The binder covers a mostly helical, largely nonpolar surface, bordered by a short stretch of strand, on a nucleoside triphosphate pyrophosphatase from Candidatus Gottesmanbacteria. Nothing here is measured experimentally: all structures and binding effects are computational predictions.

Target sequence: MIKVILASASLGRKKMLSYLNVPFNIISSTVEEEKIIGKDPLDTLTLRARLKAENVSDRLARAALTKGSVTSYLILSADSGAILDRQLIGKPKDRSDAVKILTQLSGCTHLFATAVYIIKIDINKSISKEVIQEGFAESLVTFRKLSRQDISSYLSLTDYTRYAGSYALVSAQDFITNIKGSTSNVIGLPLEIIIPIFKKYNFFKPKSTKSQ

Starting minibinder, 93 residues: MPRSFREFVLQEASSSEKFLKDPENRRRYEEIERLLDRIEDVVARPRTPETRAELAEARREAERFIDEVARERPVLAALLRLYLELLAFVFGG

This is the structural model for those sequences.
């Protein structure tokens, strides 16, 4: 049996994955994500997702060898960000940073991207590791022009430091005039990438019809 | 906090008490509820050629409705599409 591991502490990603009704456990990485910078915004997201998945997979492999267990893991990680003017906009540091970020997004269309990295490890006396997925999803999100009061009111009601770009899709629906592309991507876990892989491993067993 | 994704979608559909005071907004909210009820009812039944056909028909009607919603409420439309995809996925695999 392959055990699914979500290598993320994100409540949004946990919730998105739970909708698939596939059992999983959460193991957070210890990677200092902010210090990881790639060649460009998408490369940065991909590199962060990869290193988080590798961190968790290495820890799981060591633990499984110590126990002498025969087991398999599918380790799924993600990293998200808003991209505007070729700059990656992550989570705000504080309220002042969140105001600056939302002011930048005001009246603009920005790209929201989530990189996904999936590693399969098989432990049977030794470790076999395979990269199953390295990819990303992109969505275009358009904000109406925002007043200073719009931003102030939103930040007072939102746990903004948790969200790339200082916003969550649902709480910011008054700001958003258009979305082109994946909604699950903007939430932080693109199901269009995850579902095909879970189908490949037969994680979605249909309920059998039972006669009376 | 909503207890299910259905509740999450419906909370977003209601927007606010002021929003639902407009009869057209209330009519649309009630249409969303009926849409979700219909699809959930089909998905809860055994997989047969009949329930597959019913699901396909319900999904076509839902997509037309969702396209109308998207003109004024794009976030709600996106959430409705996502919910329908999850329901169909659970049913069809």
């Amino acid at each position: 049996m392959i055990k699914v591991i979500l290598a993320s502490a994100s409540l949004g990603r946990k919730k998105m994955l739970s909708y698939l009704n596939v059992p999983f456990n959460i193991i957070s990485s210890t990677v200092e994500e902010e210090k990881i910078i790639g060649k460009d915004p998408l490369d940065t997201l991909t590199l962060r997702a990869r290193l988080k998945a590798e961190n968790v997979s290495d820890r799981l492999a060591r633990a499984a060898l110590t126990k002498g267990s025969v087991t398999s893991y599918l380790i799924l990680s993600a990293d998200s960000g808003a991209i505007l003017d070729r700059q990656l906009i992550g989570k705000p540091k504080d309220r002042s940073d969140a105001v600056k970020i939302l002011t930048q997004l005001s009246g603009c269309t920005h790209l929201f991207a989530t990189a996904v990295y999936i590693i399969k490890i098989d432990i049977n006396k030794s470790i076999s590791k395979e990269v199953i997925q390295e990819g990303f999803a992109e969505s275009l999100v358009t904000f109406r022009k925002l007043s200073r009061q719009d931003i102030s009111s939103y930040l007072s009601l939102t746990d903004y430091t948790r969200y790339a770009g200082s916003y969550a899709l649902v709480s910011a629906q008054d700001f958003i005039t258009n979305i082109k592309g994946s909604t699950s991507n903007v939430i932080g876990l693109p199901l269009e990438i995850i579902i095909p892989i879970f189908k490949k491993y037969n994680f979605f067993k249909p309920k059998s019809t039972k006669s009376q | 906090m909503p207890r299910s994704f259905r509740e999450f979608v419906l909370q977003e559909a209601s927007s606010s008490e002021k929003f639902l005071k407009d009869p057209e907004n209330r009519r649309r909210y009630e249409e969303i509820e009926r849409l979700l009820d219909r699809i959930e009812d089909v998905v809860a039944r055994p997989r047969t050629p009949e329930t597959r056909a019913e699901l396909a028909e319900a999904r076509r009607e839902a997509e037309r409705f969702i396209d109308e919603v998207a003109r004024e409420r794009p976030v709600l439309a996106a959430l409705l599409r996502l919910y329908l995809e999850l329901l169909a996925f659970v049913f069809g695999g």

Two binder helices meet the target. On helix 1, F5 lies against target Y19, F8 and E12 both touch target V170, and E12 also hydrogen-bonds to target Q173. Helix 5 presents P74, V75, A78, L82 and F89 in a row that runs from the target's strand to its helix bearing I195 and K199.

Following L82Y, the target is predicted to be bound worse than by the starting design. The leucine, midway along helix 5, sits against target M16 and S184; with tyrosine, the binder cannot be placed reliably. A longer, rigid side chain with a polar tip may not fit that space. Leucine stays.

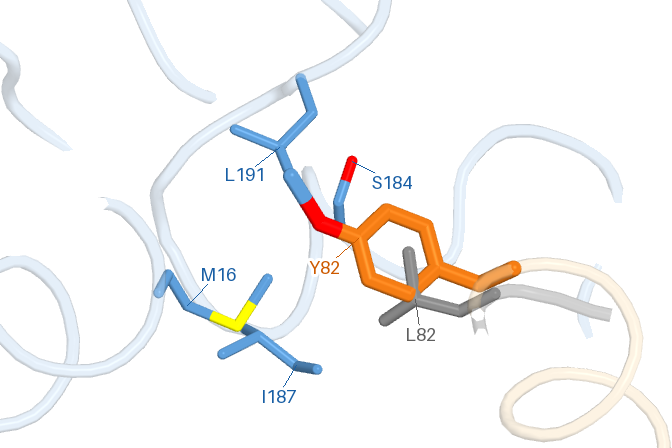
L82Y beside target M16, S184, I187 and L191, with the old side chain gray, the new one orange and target residues blue. Each close-up shows one of several predicted models, with close polar atoms joined by dashes; the text counts only contacts that most of the models share.

The binder is changed by F8L and F89I, and what follows is a predicted impairment of binding. F8 covers target V170, while F89 meets target I195, K199 and F204. The variant's position is uncertain. Both replacements remain hydrophobic but give up an aromatic ring, which may reduce coverage, though their effects cannot be separated.

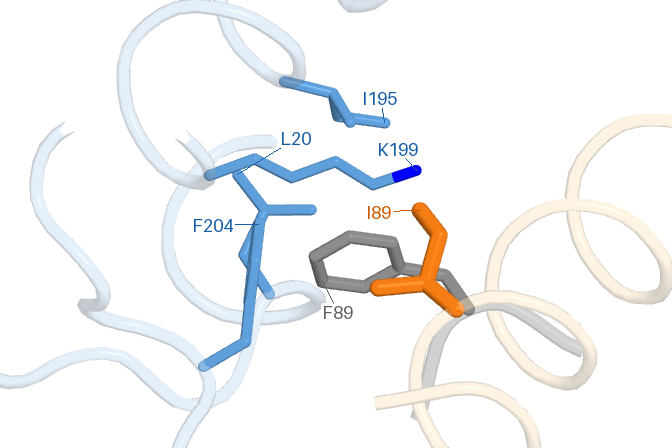
F89I with target L20, I195, K199 and F204.

V75W leaves the binder's modelled hold on the target looser than that of the starting design. Near the beginning of helix 5, valine nestles among target L169, Q173 and I176. No dependable arrangement emerges with tryptophan, whose double ring is probably too bulky for this recess.

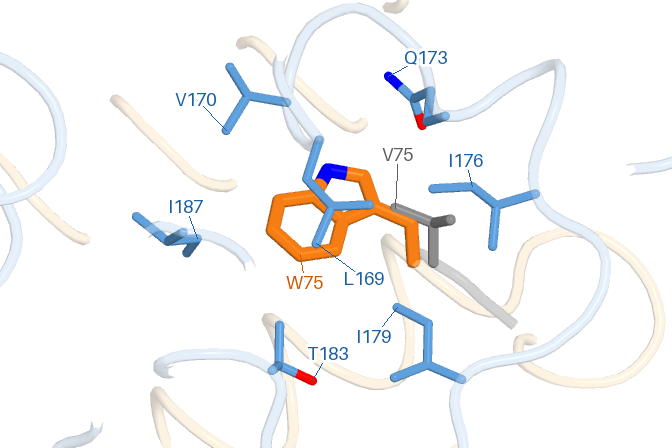
V75W among target L169, V170, Q173, I176 and I179.

Following L79E and L82K, the target is expected to be bound less well. Binder L79 only grazes target V170 and T183, whereas L82 rests on target M16 and S184. The new contacts cannot be assigned with confidence. Two charges now replace leucines on helix 5, and the cost of shielding either from water could explain the loss.

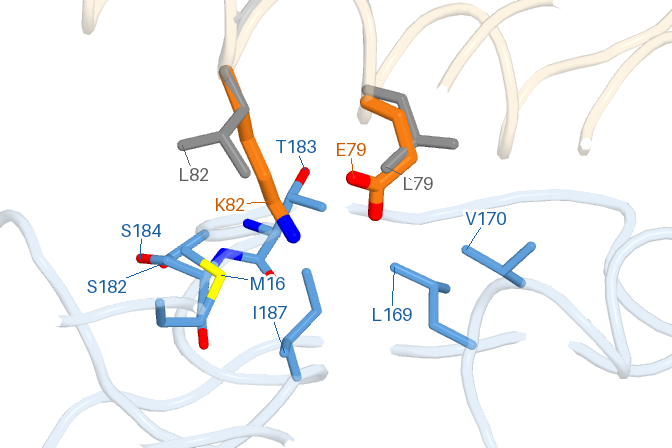
L79E and L82K laid onto the earlier design's pose, near target M16, V170, T183 and S184.

The changes L79P and F89I bring a computed impairment of binding. They replace a leucine that brushes target V170 and T183 and the ring that meets target I195, K199 and F204, and the complex becomes poorly defined. Proline lacks the backbone NH needed within a helix, so it may distort helix 5. F89I has now appeared in two weaker designs, but never alone.

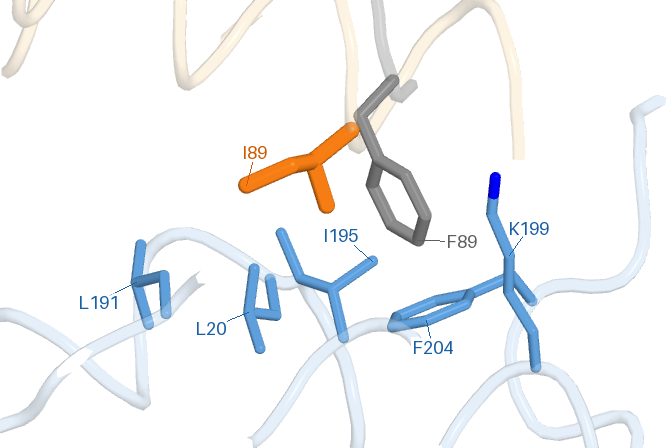
F89I superimposed on the earlier design's pose, near target L191, I195, K199 and F204.

F8I loosens the predicted hold on the target. The phenylalanine lies on target V170, and the isoleucine variant has no trustworthy placement. This single change shows that position 8 matters in its own right. Together with the design containing F8L, it suggests that shorter aliphatic side chains lack the reach or flat surface of the ring.

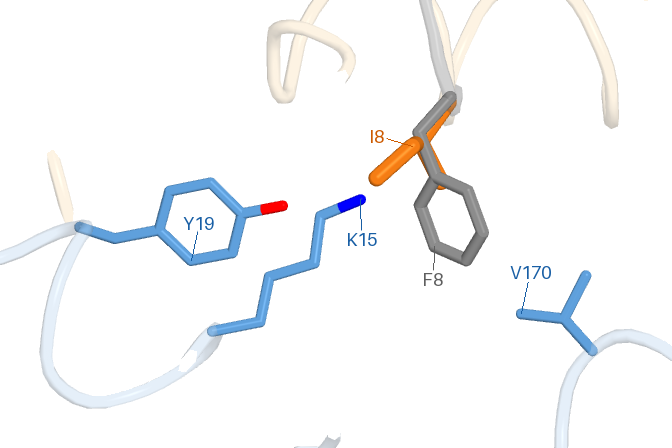
F8I laid onto the earlier design's pose, with target K15, Y19 and V170.

Following A78Q, the target is predicted to be bound worse. The alanine's methyl group sits directly against target T183, while the glutamine variant settles into no clear arrangement. Helix 5 probably passes too close to the target here to accommodate a long polar side chain comfortably. The starting sequence remains the best design so far.

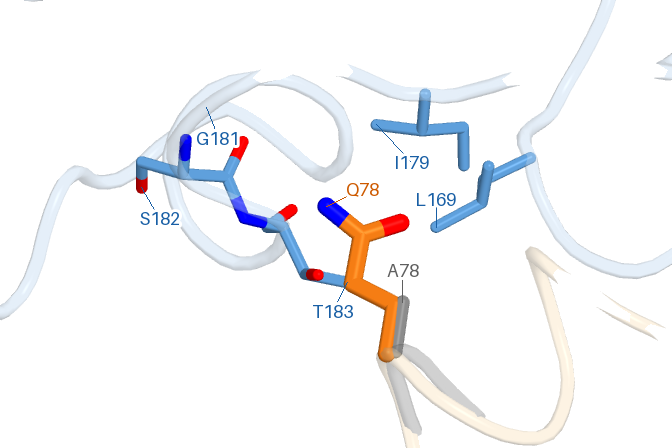
A78Q overlaid on the earlier design's pose, near target I179, G181, S182 and T183.

The binder is changed by E12Q, and what follows is a large predicted enhancement of binding. Like the glutamate before it, this helix 1 glutamine touches target V170 and hydrogen-bonds to target Q173, so its contacts alone do not explain the gain. A neutral amide is plausibly easier to bury beside valine, and it can both donate and accept hydrogen bonds. In this design, binder A78 also makes a backbone hydrogen bond to target T183, which binder L82 now touches too. E12Q is carried forward.

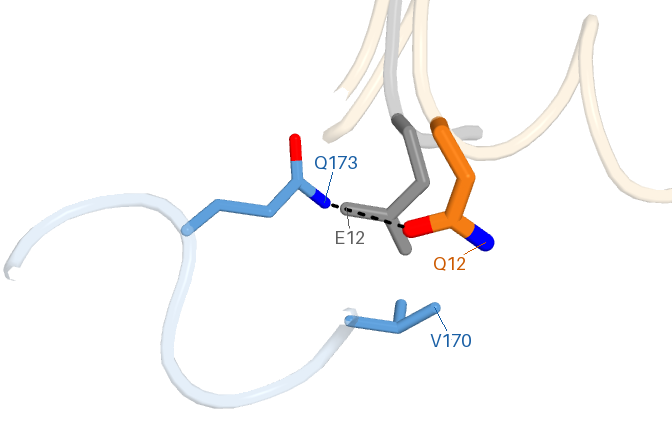
E12Q with target V170 and Q173.

A78E leaves the modelled hold looser than that of the best design so far, which now carries Q12. Glutamate keeps contact with target T183 and reaches target I179, but the backbone hydrogen bond to T183 disappears, as does the contact between binder L82 and T183. As with A78Q, a longer polar side chain may keep the helix from seating closely. Alanine stays.

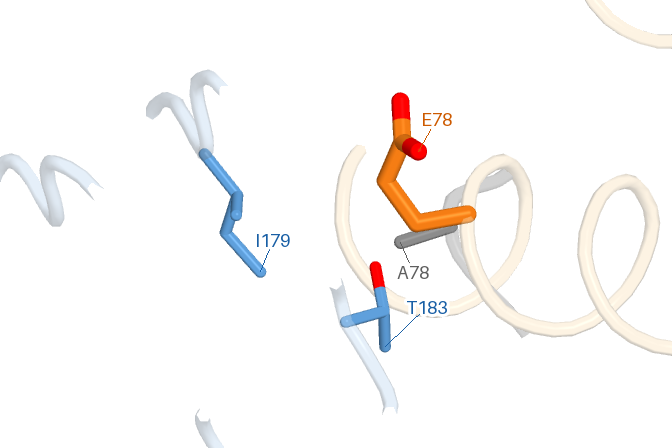
A78E with target I179 and T183.

Following P74N and L82A, the target is expected to be bound far worse. P74, at the head of helix 5, rests on target T177, and L82 spans target M16, T183 and S184. The variant cannot be positioned with any certainty. Alanine probably leaves a gap where leucine fits, and asparagine gives up proline's rigidity, but neither change is isolated.

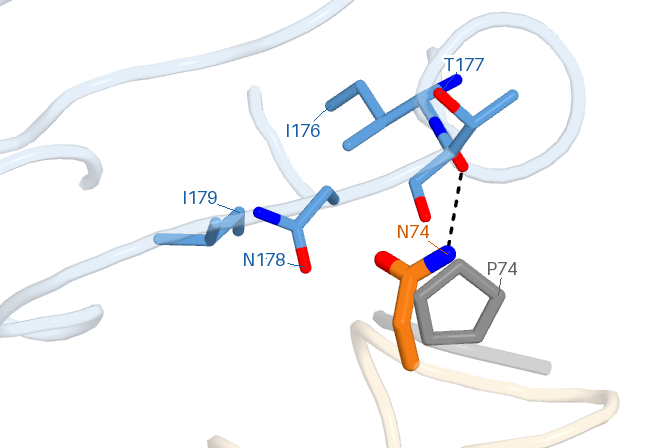
P74N beside target I176, T177, N178 and I179.

The changes S4L and P74D bring a large computed impairment of binding. Position 4 on helix 1 only skims target Y19, whether serine or leucine. D74 keeps the contact with target T177, adds target N178 and hydrogen-bonds to the backbone of target I179, while binder L86 gains target L191. However, target T183 loses both its backbone hydrogen bond with A78 and its contact with L82. The same losses accompany A78E, suggesting that close seating at T183 is worth more than the added contacts. Neither change is kept.

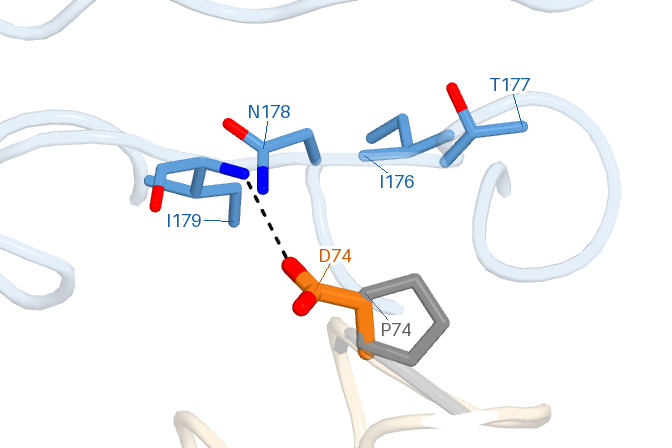
P74D with target I176, T177, N178 and I179.

V75E and A78V leave the predicted hold far looser. V75 ordinarily fits among target L169, Q173 and I176, with A78 against target T183 one turn along; the variant's contacts are unresolved. A charge in a mostly nonpolar recess and a branched side chain at a close approach could each be costly.

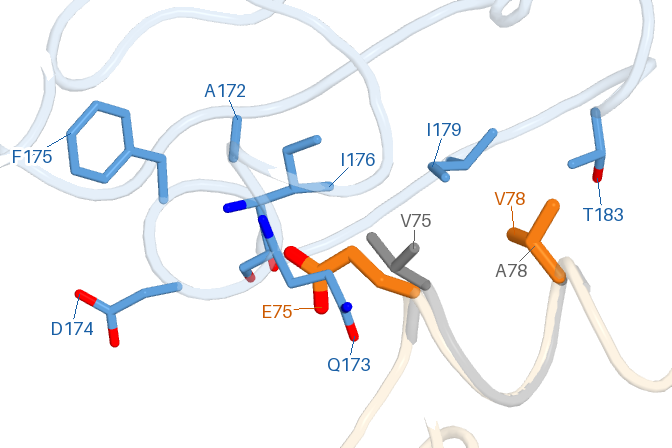
V75E and A78V laid onto the earlier design's pose, near target Q173, I176, I179 and T183.

Following F5M and V75S, the target is predicted to be bound much less well. The changes remove the ring lying against target Y19 and put a small polar residue where valine meets target L169, Q173 and I176. No reliable complex results. The share due to F5M is unknown, but all the replacements at position 75 are consistent with a preference for a compact hydrophobic residue.

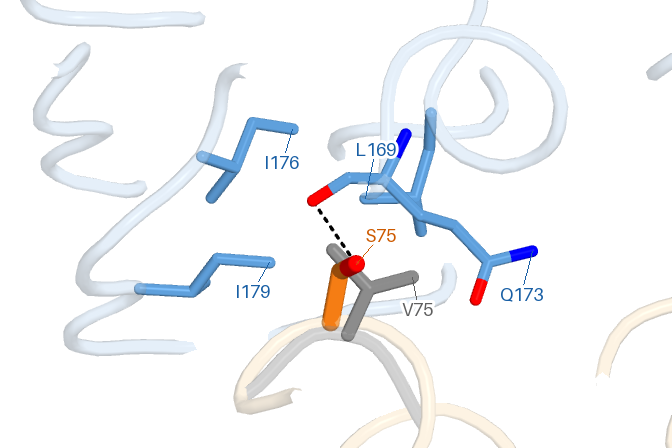
V75S among target L169, Q173, I176 and I179.

The binder is changed by S14R and F89W, and what follows is a predicted enhancement of binding. Position 14 on helix 1 makes no lasting contact with the target before or after. F89 touches target I195 and K199 in the Q12 design, whereas W89 lies on target L191 and I195. A broader ring over two aliphatic side chains is the likelier source of the gain, although an indirect effect of the arginine cannot be excluded. Both changes are carried forward.

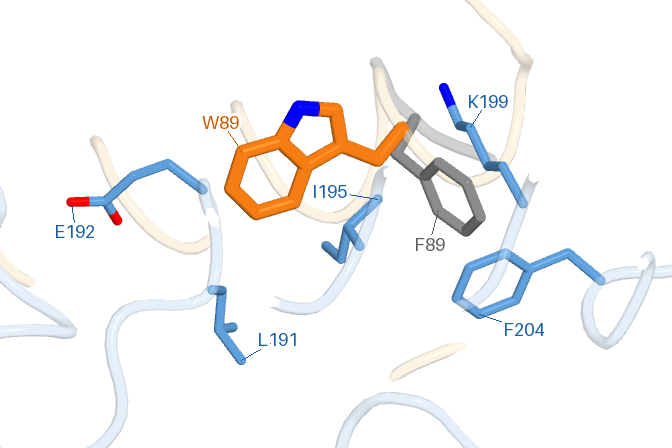
F89W with target L191, E192, I195, K199 and F204.

E17K and T51S leave the modelled hold about as it is in the best design so far. Position 17 on binder helix 2 and position 51 on helix 4 have no persistent contact with the target in either form, which probably explains why even a charge reversal matters so little. The changes are not kept.

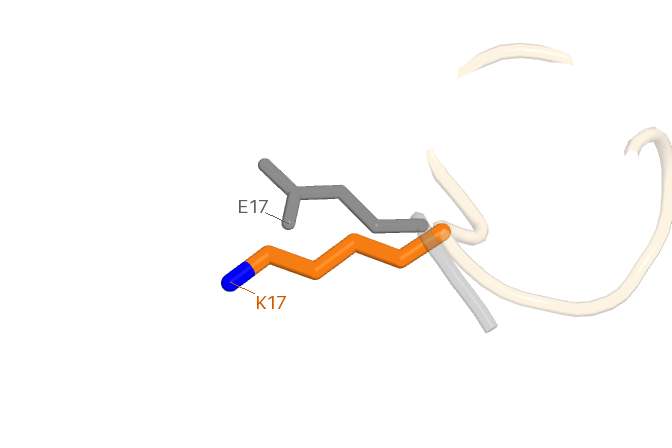
E17K, with no target residue close enough to be drawn.

The best design overall carries E12Q, S14R and F89W, and is predicted to bind far better than the start, with a confidently modelled interface. Binder R73, in the loop before helix 5, joins Q12 in hydrogen-bonding to target Q173. A78 and L82 both still touch target T183, although the A78 backbone hydrogen bond is absent.

Final sequence: MPRSFREFVLQQARSSEKFLKDPENRRRYEEIERLLDRIEDVVARPRTPETRAELAEARREAERFIDEVARERPVLAALLRLYLELLAWVFGG

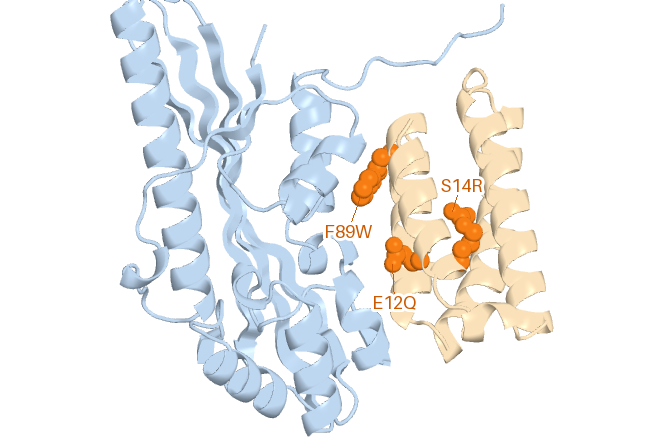
The whole final complex, with the target pale blue, the binder pale orange and the side chains changed by E12Q, S14R and F89W as orange spheres.

The predictions favor a largely hydrophobic two-helix face with a neutral amide at binder position 12, beside target V170 and Q173, which is the clearest single gain. On helix 1, they also favor an aromatic ring at position 8 over target V170 and, less certainly, at position 5 against target Y19. On helix 5, they favor a compact hydrophobic residue at 75, alanine at 78 and leucine at 82, the latter two seated against target T183. Proline at 74 and tryptophan at 89, over target L191 and I195, are supported only by paired changes. The predictions argue against extra bulk at 75, 78 or 82 and against losing the ring at 8. More tentatively, they disfavor charges along the contact face of helix 5, proline within that helix, and shrinking the side chains at 75 or 82.